# Side-chain replacements in a minibinder against a methyltransferase DNA binding domain protein

The target was Methylated-DNA-[protein]-cysteine S-methyltransferase DNA binding domain-containing protein.

Target sequence: MSPFTAKVIGIIRTIPPGKVMTYGQIASLAGSPRGARQVARILHSMSKKHKLPWHRVISSKGEISLKDDEQKMALQFEGVKVTNWSINLSQFQYHPDKNA

Starting minibinder: PSGAERAAIQAAIRKLKAHMRRLLEALIDVKASVYYNKDLRRKLRTGEGGYGNPEEQLVRAIRKIAEGEKARAVLKAKLTPLLKELAELNAMLD

In silico complex, binder last:
Amino acid sequence: MSPFTAKVIGIIRTIPPGKVMTYGQIASLAGSPRGARQVARILHSMSKKHKLPWHRVISSKGEISLKDDEQKMALQFEGVKVTNWSINLSQFQYHPDKNA
Amino acid sequence: PSGAERAAIQAAIRKLKAHMRRLLEALIDVKASVYYNKDLRRKLRTGEGGYGNPEEQLVRAIRKIAEGEKARAVLKAKLTPLLKELAELNAMLD
């Protein structure tokens, strides 16, 4: 497992219920700001093995796929408000560098 | 609602959430398995995945995708009305 992949997995595991992070945010925190597509590939290949909360990772626009109603369901269960397949990032985006 | 009524509603919410949590955990796991096997199928079809018996792995990946899609549909059908019930119970506390 590459160092970048290990960092991505570690970061995704820290996202608390009711919060989200973006692909680009995770890539930047893992040391490769241009690696958002690689984060998406890691989610597709590694979420099963590592039991990752993939539903908490969304686009930088705060959008989930129109066909991904399972992601919407999981977020709504956790108290994330989803309006027209969009999420208010100012309210729900998790910033791990502000741990209290 | 009275204090006793509010406590009863909150207890119902907790019980419903515990049941829904198990279903959602299963749904998340099944969807992750489907995505894993779709990625594996792509790799095997393009020659990118390399080791072992690729024909047997491809058959197994296709089967796992189909099983997972069926399980996803069942879990979604169970969760949809429970999400409505949860929203109704929460609204009773407003």
């Amino acid at each position: 497992m590459s160092p970048f992949t290990a960092k991505v997995i570690g970061i995704i595991r820290t996202i608390p219920p009711g919060k989200v992070m973006t692909y680009g945010q995770i890539a930047s925190l893992a040391g490769s700001p241009r690696g958002a597509r690689q984060v998406a590939r890691i989610l597709h290949s590694m979420s099963k093995k590592h039991k990752l909360p993939w539903h908490r990772v969304i686009s930088s626009k705060g959008e989930i796929s129109l066909k991904d109603d399972e992601q919407k369901m999981a977020l709504q269960f956790e108290g994330v408000k989803v309006t027209n397949w969009s999420i208010n990032l100012s309210q729900f985006q998790y910033h791990p560098d502000k741990n209290a | 609602p009275s204090g006793a009524e509010r406590a009863a509603i909150q207890a119902a919410i907790r019980k419903l959430k515990a049941h829904m949590r198990r279903l959602l955990e299963a749904l998340i796991d099944v969807k992750a398995s489907v995505y894993y096997n779709k990625d594996l199928r792509r790799k095997l079809r393009t020659g990118e995945g390399g080791y072992g018996n690729p024909e047997e792995q491809l058959v197994r990946a296709i089967r796992k995708i189909a099983e997972g899609e069926k399980a996803r549909a069942v879990l979604k059908a169970k969760l949809t009305p429970l999400l409505k019930e949860l929203a109704e119970l929460n609204a009773m506390l407003d």

All structures and binding changes came from a model's prediction of each variant's interface, and none was measured.

## 1. Y35T

Binder Y35, in helix 1, rested against target H44. With threonine there, the candidate ranked about level with the start, which remained the current lead. T35 still touched H44, so that contact appeared not to need an aromatic ring.

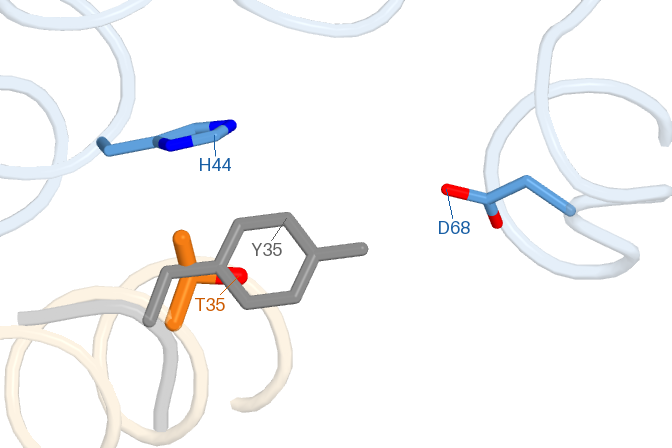
Y35T near target H44 and D68, with the old side chain in gray, the new one in orange and target residues in blue. The close-ups each come from a single predicted structure, whose polar contacts are dashed; the text counts only contacts that most of the models share.

## 2. K31Q

Binder K31, in helix 1, lay against target W54 and formed salt bridges with target D68 and E70. Glutamine left predicted binding essentially unchanged and was not kept. Q31 retained the W54 contact without either bridge, while binder Y35 gained a hydrogen bond to D68 that may have offset the loss.

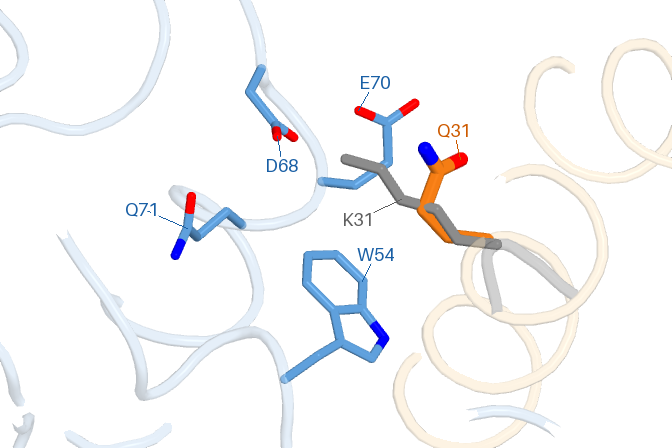
K31Q with target W54, D68, E70 and Q71.

## 3. L24Y

In helix 1, binder L24 sat on a hydrophobic patch made of target M73, A74 and F77. The tyrosine candidate ranked lower and was dropped. Y24 lost F77, and binder I28 and Y36 lost target H55 and K48, respectively. The bulky ring probably fitted poorly and disturbed the seating of the helix.

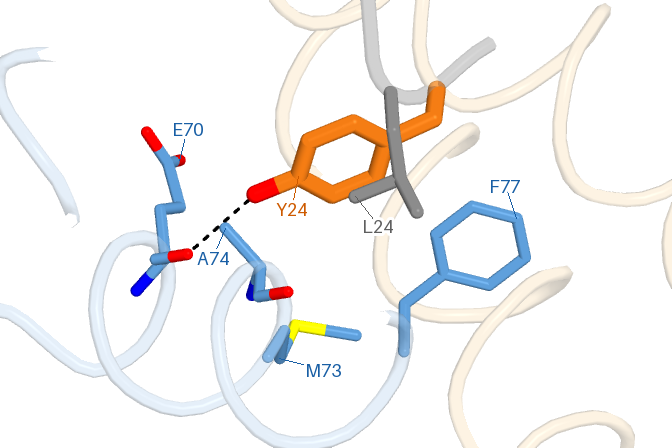
L24Y beside target E70, M73, A74 and F77.

## 4. R72E

Binder R72, in helix 2, made a salt bridge with target E70. Reversing its charge was predicted to diminish binding sharply, so the current lead stood. The candidate could not be placed reliably on the target, plausibly because the new glutamate repelled E70 and its acidic neighbors.

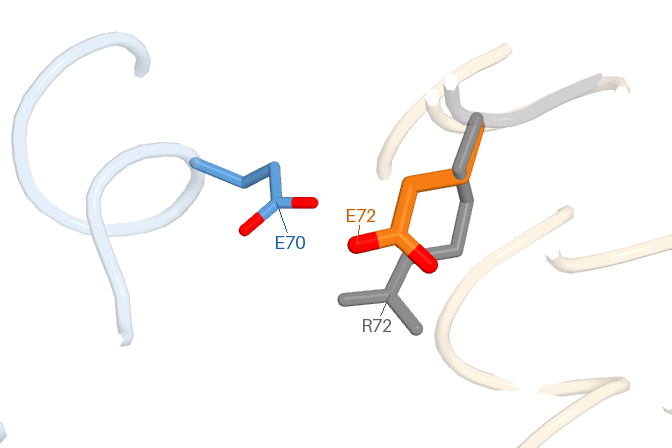
R72E near target E70, with the variant superimposed on the earlier design's pose.

## 5. M20F

Binder M20 contacted target F77 from helix 1. Phenylalanine made little difference to the ranking and was set aside. F20 still met F77, and helix 2 gained contacts with target Q76 and F77, but helix 1 lost contacts with target H55, K51 and K48. These shifts may have balanced out.

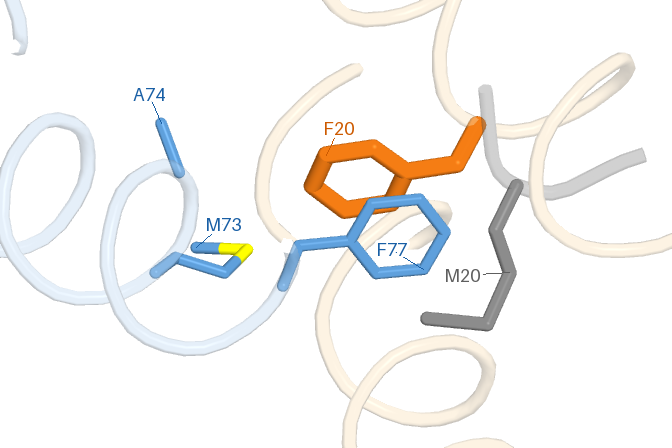
M20F with target M73, A74 and F77.

## 6. R21Q

Binder R21, also in helix 1, leaned on target F77. Predicted binding held steady with glutamine, and the current lead stayed. Q21 preserved the contact, suggesting that the ring used the side chain's nonpolar stem more than its charge.

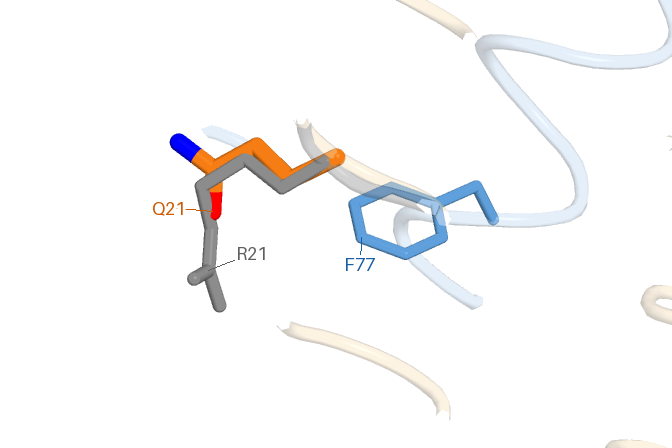
R21Q next to target F77.

## 7. Y36V

Binder Y36, in helix 1, touched target K48 and shared a backbone-to-backbone hydrogen bond with target H44. The valine candidate ranked about the same and was not adopted. V36 had no lasting contact with the target, although new packing by binder L83 and L86 around target F77 may have compensated.

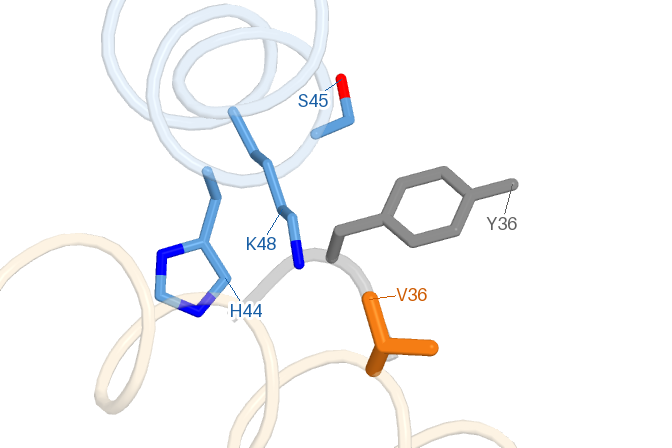
Y36V with target H44, S45 and K48.

## 8. L24V

This replacement shortened binder L24, which covered target M73, A74 and F77. It was predicted to boost binding greatly, and the candidate became the current lead.

V24 kept A74 and F77, binder L27 took up M73, and binder L83 added target Q76 and F77. The salt bridge from binder D29 to target K51 disappeared. Valine branches close to the backbone, a shape that likely let both helices settle better onto the hydrophobic patch.

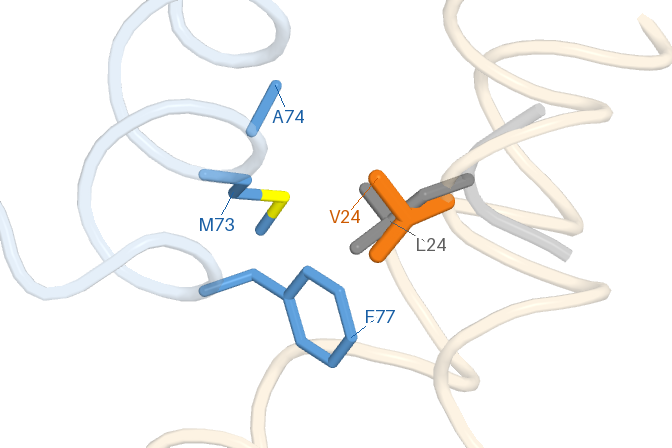
L24V beside target M73, A74 and F77.

## 9. K17R

Binder K17, in helix 1, lay along target F77. Arginine ranked on a par with the current lead and was not retained. R17 kept the packing and added a hydrogen bond to the F77 backbone, perhaps worth little where water could compete.

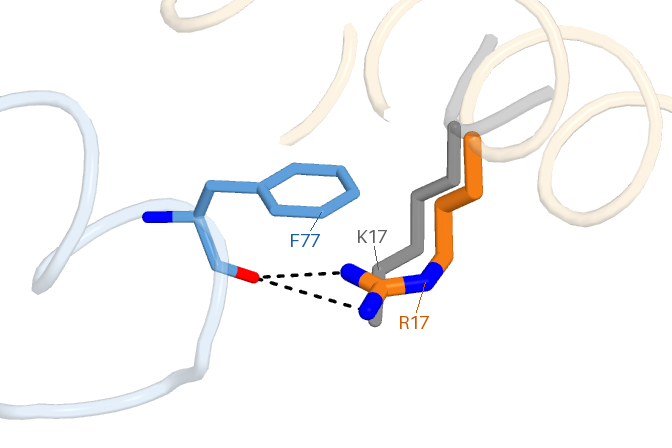
K17R next to target F77.

## 10. R22P and Y35T

Both replacements fell in helix 1, where binder R22 had no persistent target contact and Y35 touched target H44. The pair ranked higher and was carried forward.

P22 likewise made no lasting contact, T35 stayed on H44, and binder L86 reached target F77. Y35T alone had been neutral in the starting design, hinting that proline, which tends to bend helices, adjusted the binder's shape. R22P was never tested alone, however, so the gain belonged to the pair.

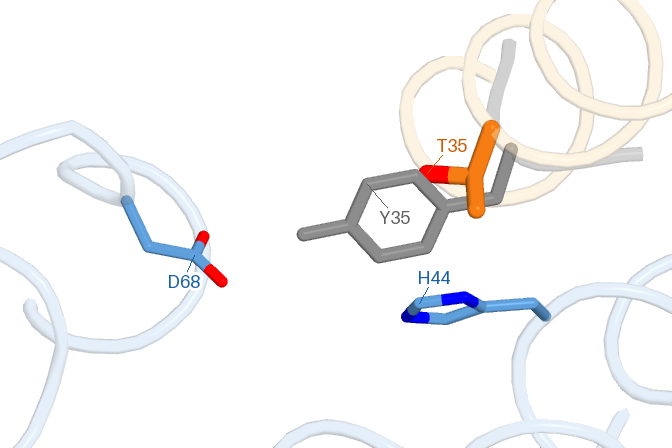
Y35T with target H44 and D68.

## 11. I28Q and K76R

Binder I28, in helix 1, nestled against target W54, H55 and A74, with a backbone hydrogen bond to W54. Binder K76, in helix 2, touched target D69 and M73 and formed a salt bridge with D69. The double replacement ranked far lower and was discarded.

Q28 hydrogen-bonded to H55 and kept A74 but lost W54, and binder K31 lost its bridge to target E70. R76 bridged both D69 and E70. Placing a polar amide in a largely nonpolar site seemed the likelier cause, though neither replacement was isolated.

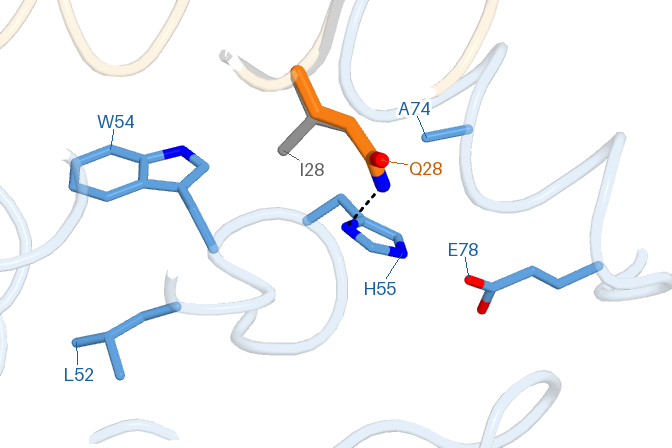
I28Q among target L52, W54, H55, A74 and E78.

## 12. K31N and K76L

Binder K31 paired with target D68 and E70 and touched W54, while binder K76 paired with target D69 and touched M73. Replacing both lysines was predicted to diminish binding severely, and the current lead was retained.

No dependable bound arrangement emerged, leaving no new contacts to interpret. Since K31Q had been tolerated earlier, the cause may have been the removal of two positive charges facing the acidic stretch, or a poor fit of either new side chain.

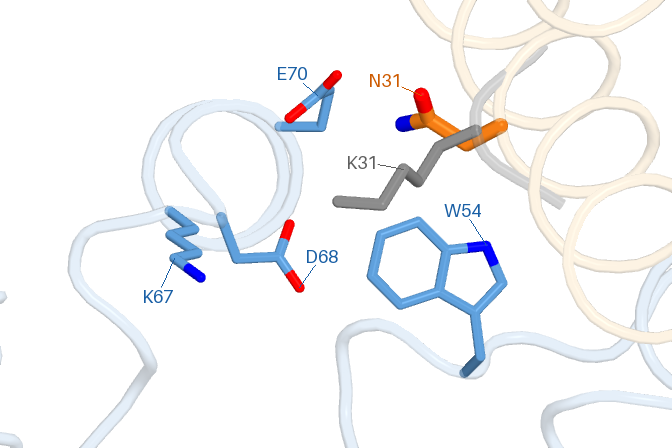
K31N, overlaid on the earlier design's pose, with target W54, K67, D68 and E70.

## 13. R72L

In the current lead, binder R72 both rested on target E70 and formed a salt bridge with it. Leucine was predicted to boost binding, making this candidate the current lead.

L72 kept the packing without the bridge, possibly by covering the glutamate's nonpolar stem. The contacts did not fully explain the gain, but the result suggested that R72E had suffered from its negative charge more than from the missing bridge.

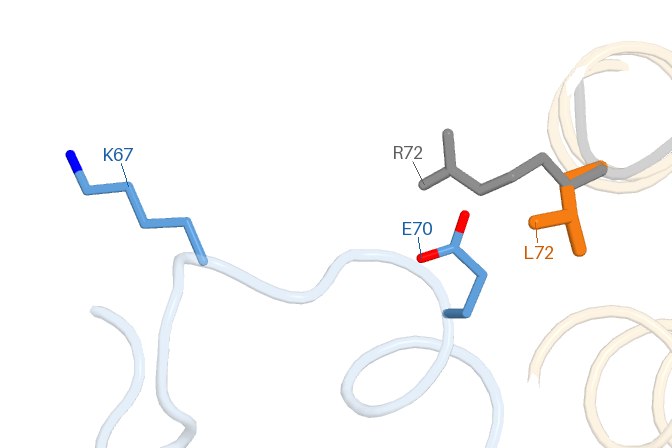
R72L near target K67 and E70.

## 14. Y36E

By this stage, binder Y36 rested on target S45. Glutamate left the ranking about where it was and was not kept. E36 only grazed target H44, S45 and K48, again suggesting that this side chain contributed little.

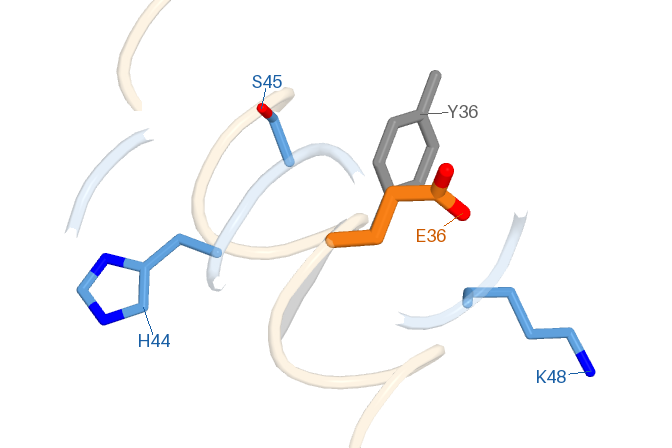
Y36E with target H44, S45 and K48.

## 15. V24I and S33D

In helix 1, binder V24 contacted target A74 and F77, and binder S33 contacted target K48. The candidate ranked alongside the current lead, which stayed in place. Both new residues kept the same partners, and D33 formed no salt bridge with K48. Isoleucine shares valine's beta-branching, so shape may have mattered more than size alone at position 24.

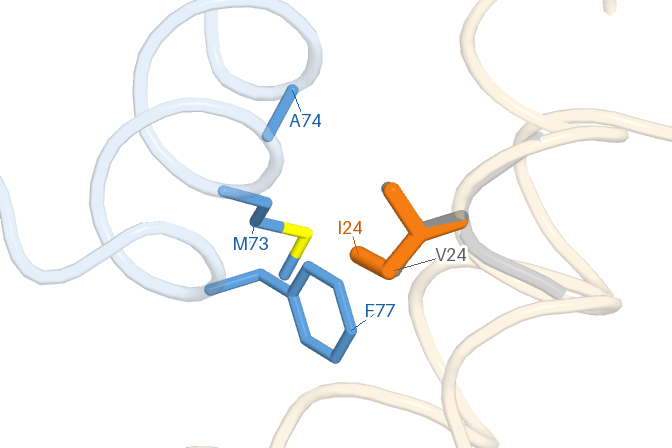
V24I beside target M73, A74 and F77.

## 16. K17R

Binder K17, still against target F77, was replaced with arginine in the updated lead. Predicted binding hardly moved, and lysine was retained. R17 again touched F77 and hydrogen-bonded to its backbone, apparently to little benefit.

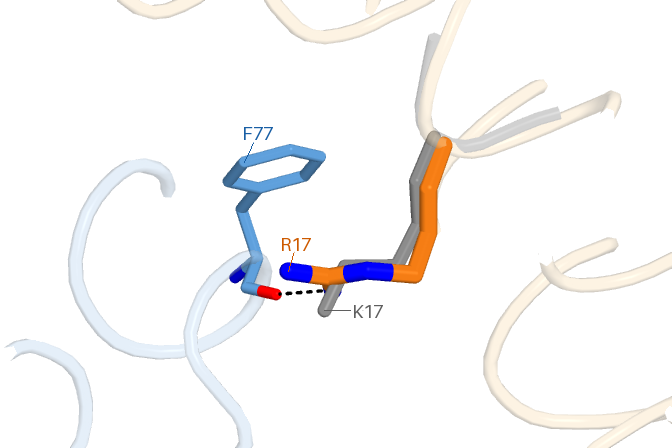
K17R with target F77.

## The final lead and what the predictions favored

The best design carried R22P, L24V, Y35T and R72L. It ranked far higher than the start, and its interface was predicted with confidence.

Final sequence: PSGAERAAIQAAIRKLKAHMRPLVEALIDVKASVTYNKDLRRKLRTGEGGYGNPEEQLVRAIRKIAEGEKALAVLKAKLTPLLKELAELNAMLD

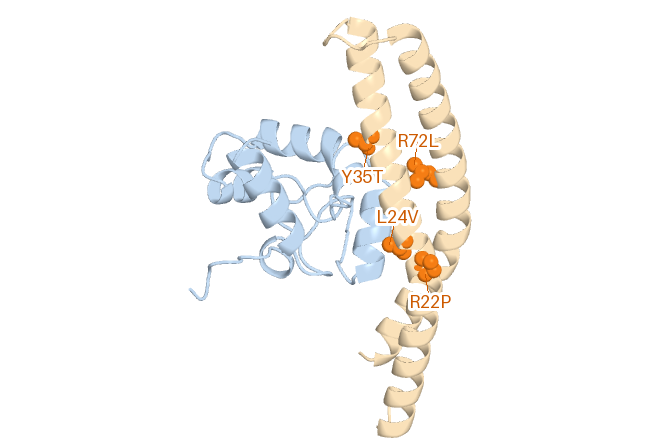
The final complex, with the target in pale blue, the binder in pale orange and side chains that differ from the start as orange spheres.

The predictions favored close nonpolar packing over target M73, A74 and F77, supplied by binder M20, V24, L27, L83 and L86 and flanked by K17 and R21. Position 24 did best with a beta-branched residue, valine or apparently isoleucine. Binder position 28 seemed to need a hydrophobic side chain against target W54 and H55, although that evidence came from a paired replacement.

Opposite target D68, D69 and E70, the favored design kept lysines at binder positions 31 and 76, with leucine preferred over arginine at 72. Binder positions 17, 20, 21, 33, 35 and 36 tolerated the replacements tried, and P22 was favored together with T35. The predictions argued against a bulky aromatic at 24, an acid at 72, glutamine at 28 combined with arginine at 76, and the joint loss of the lysines at 31 and 76.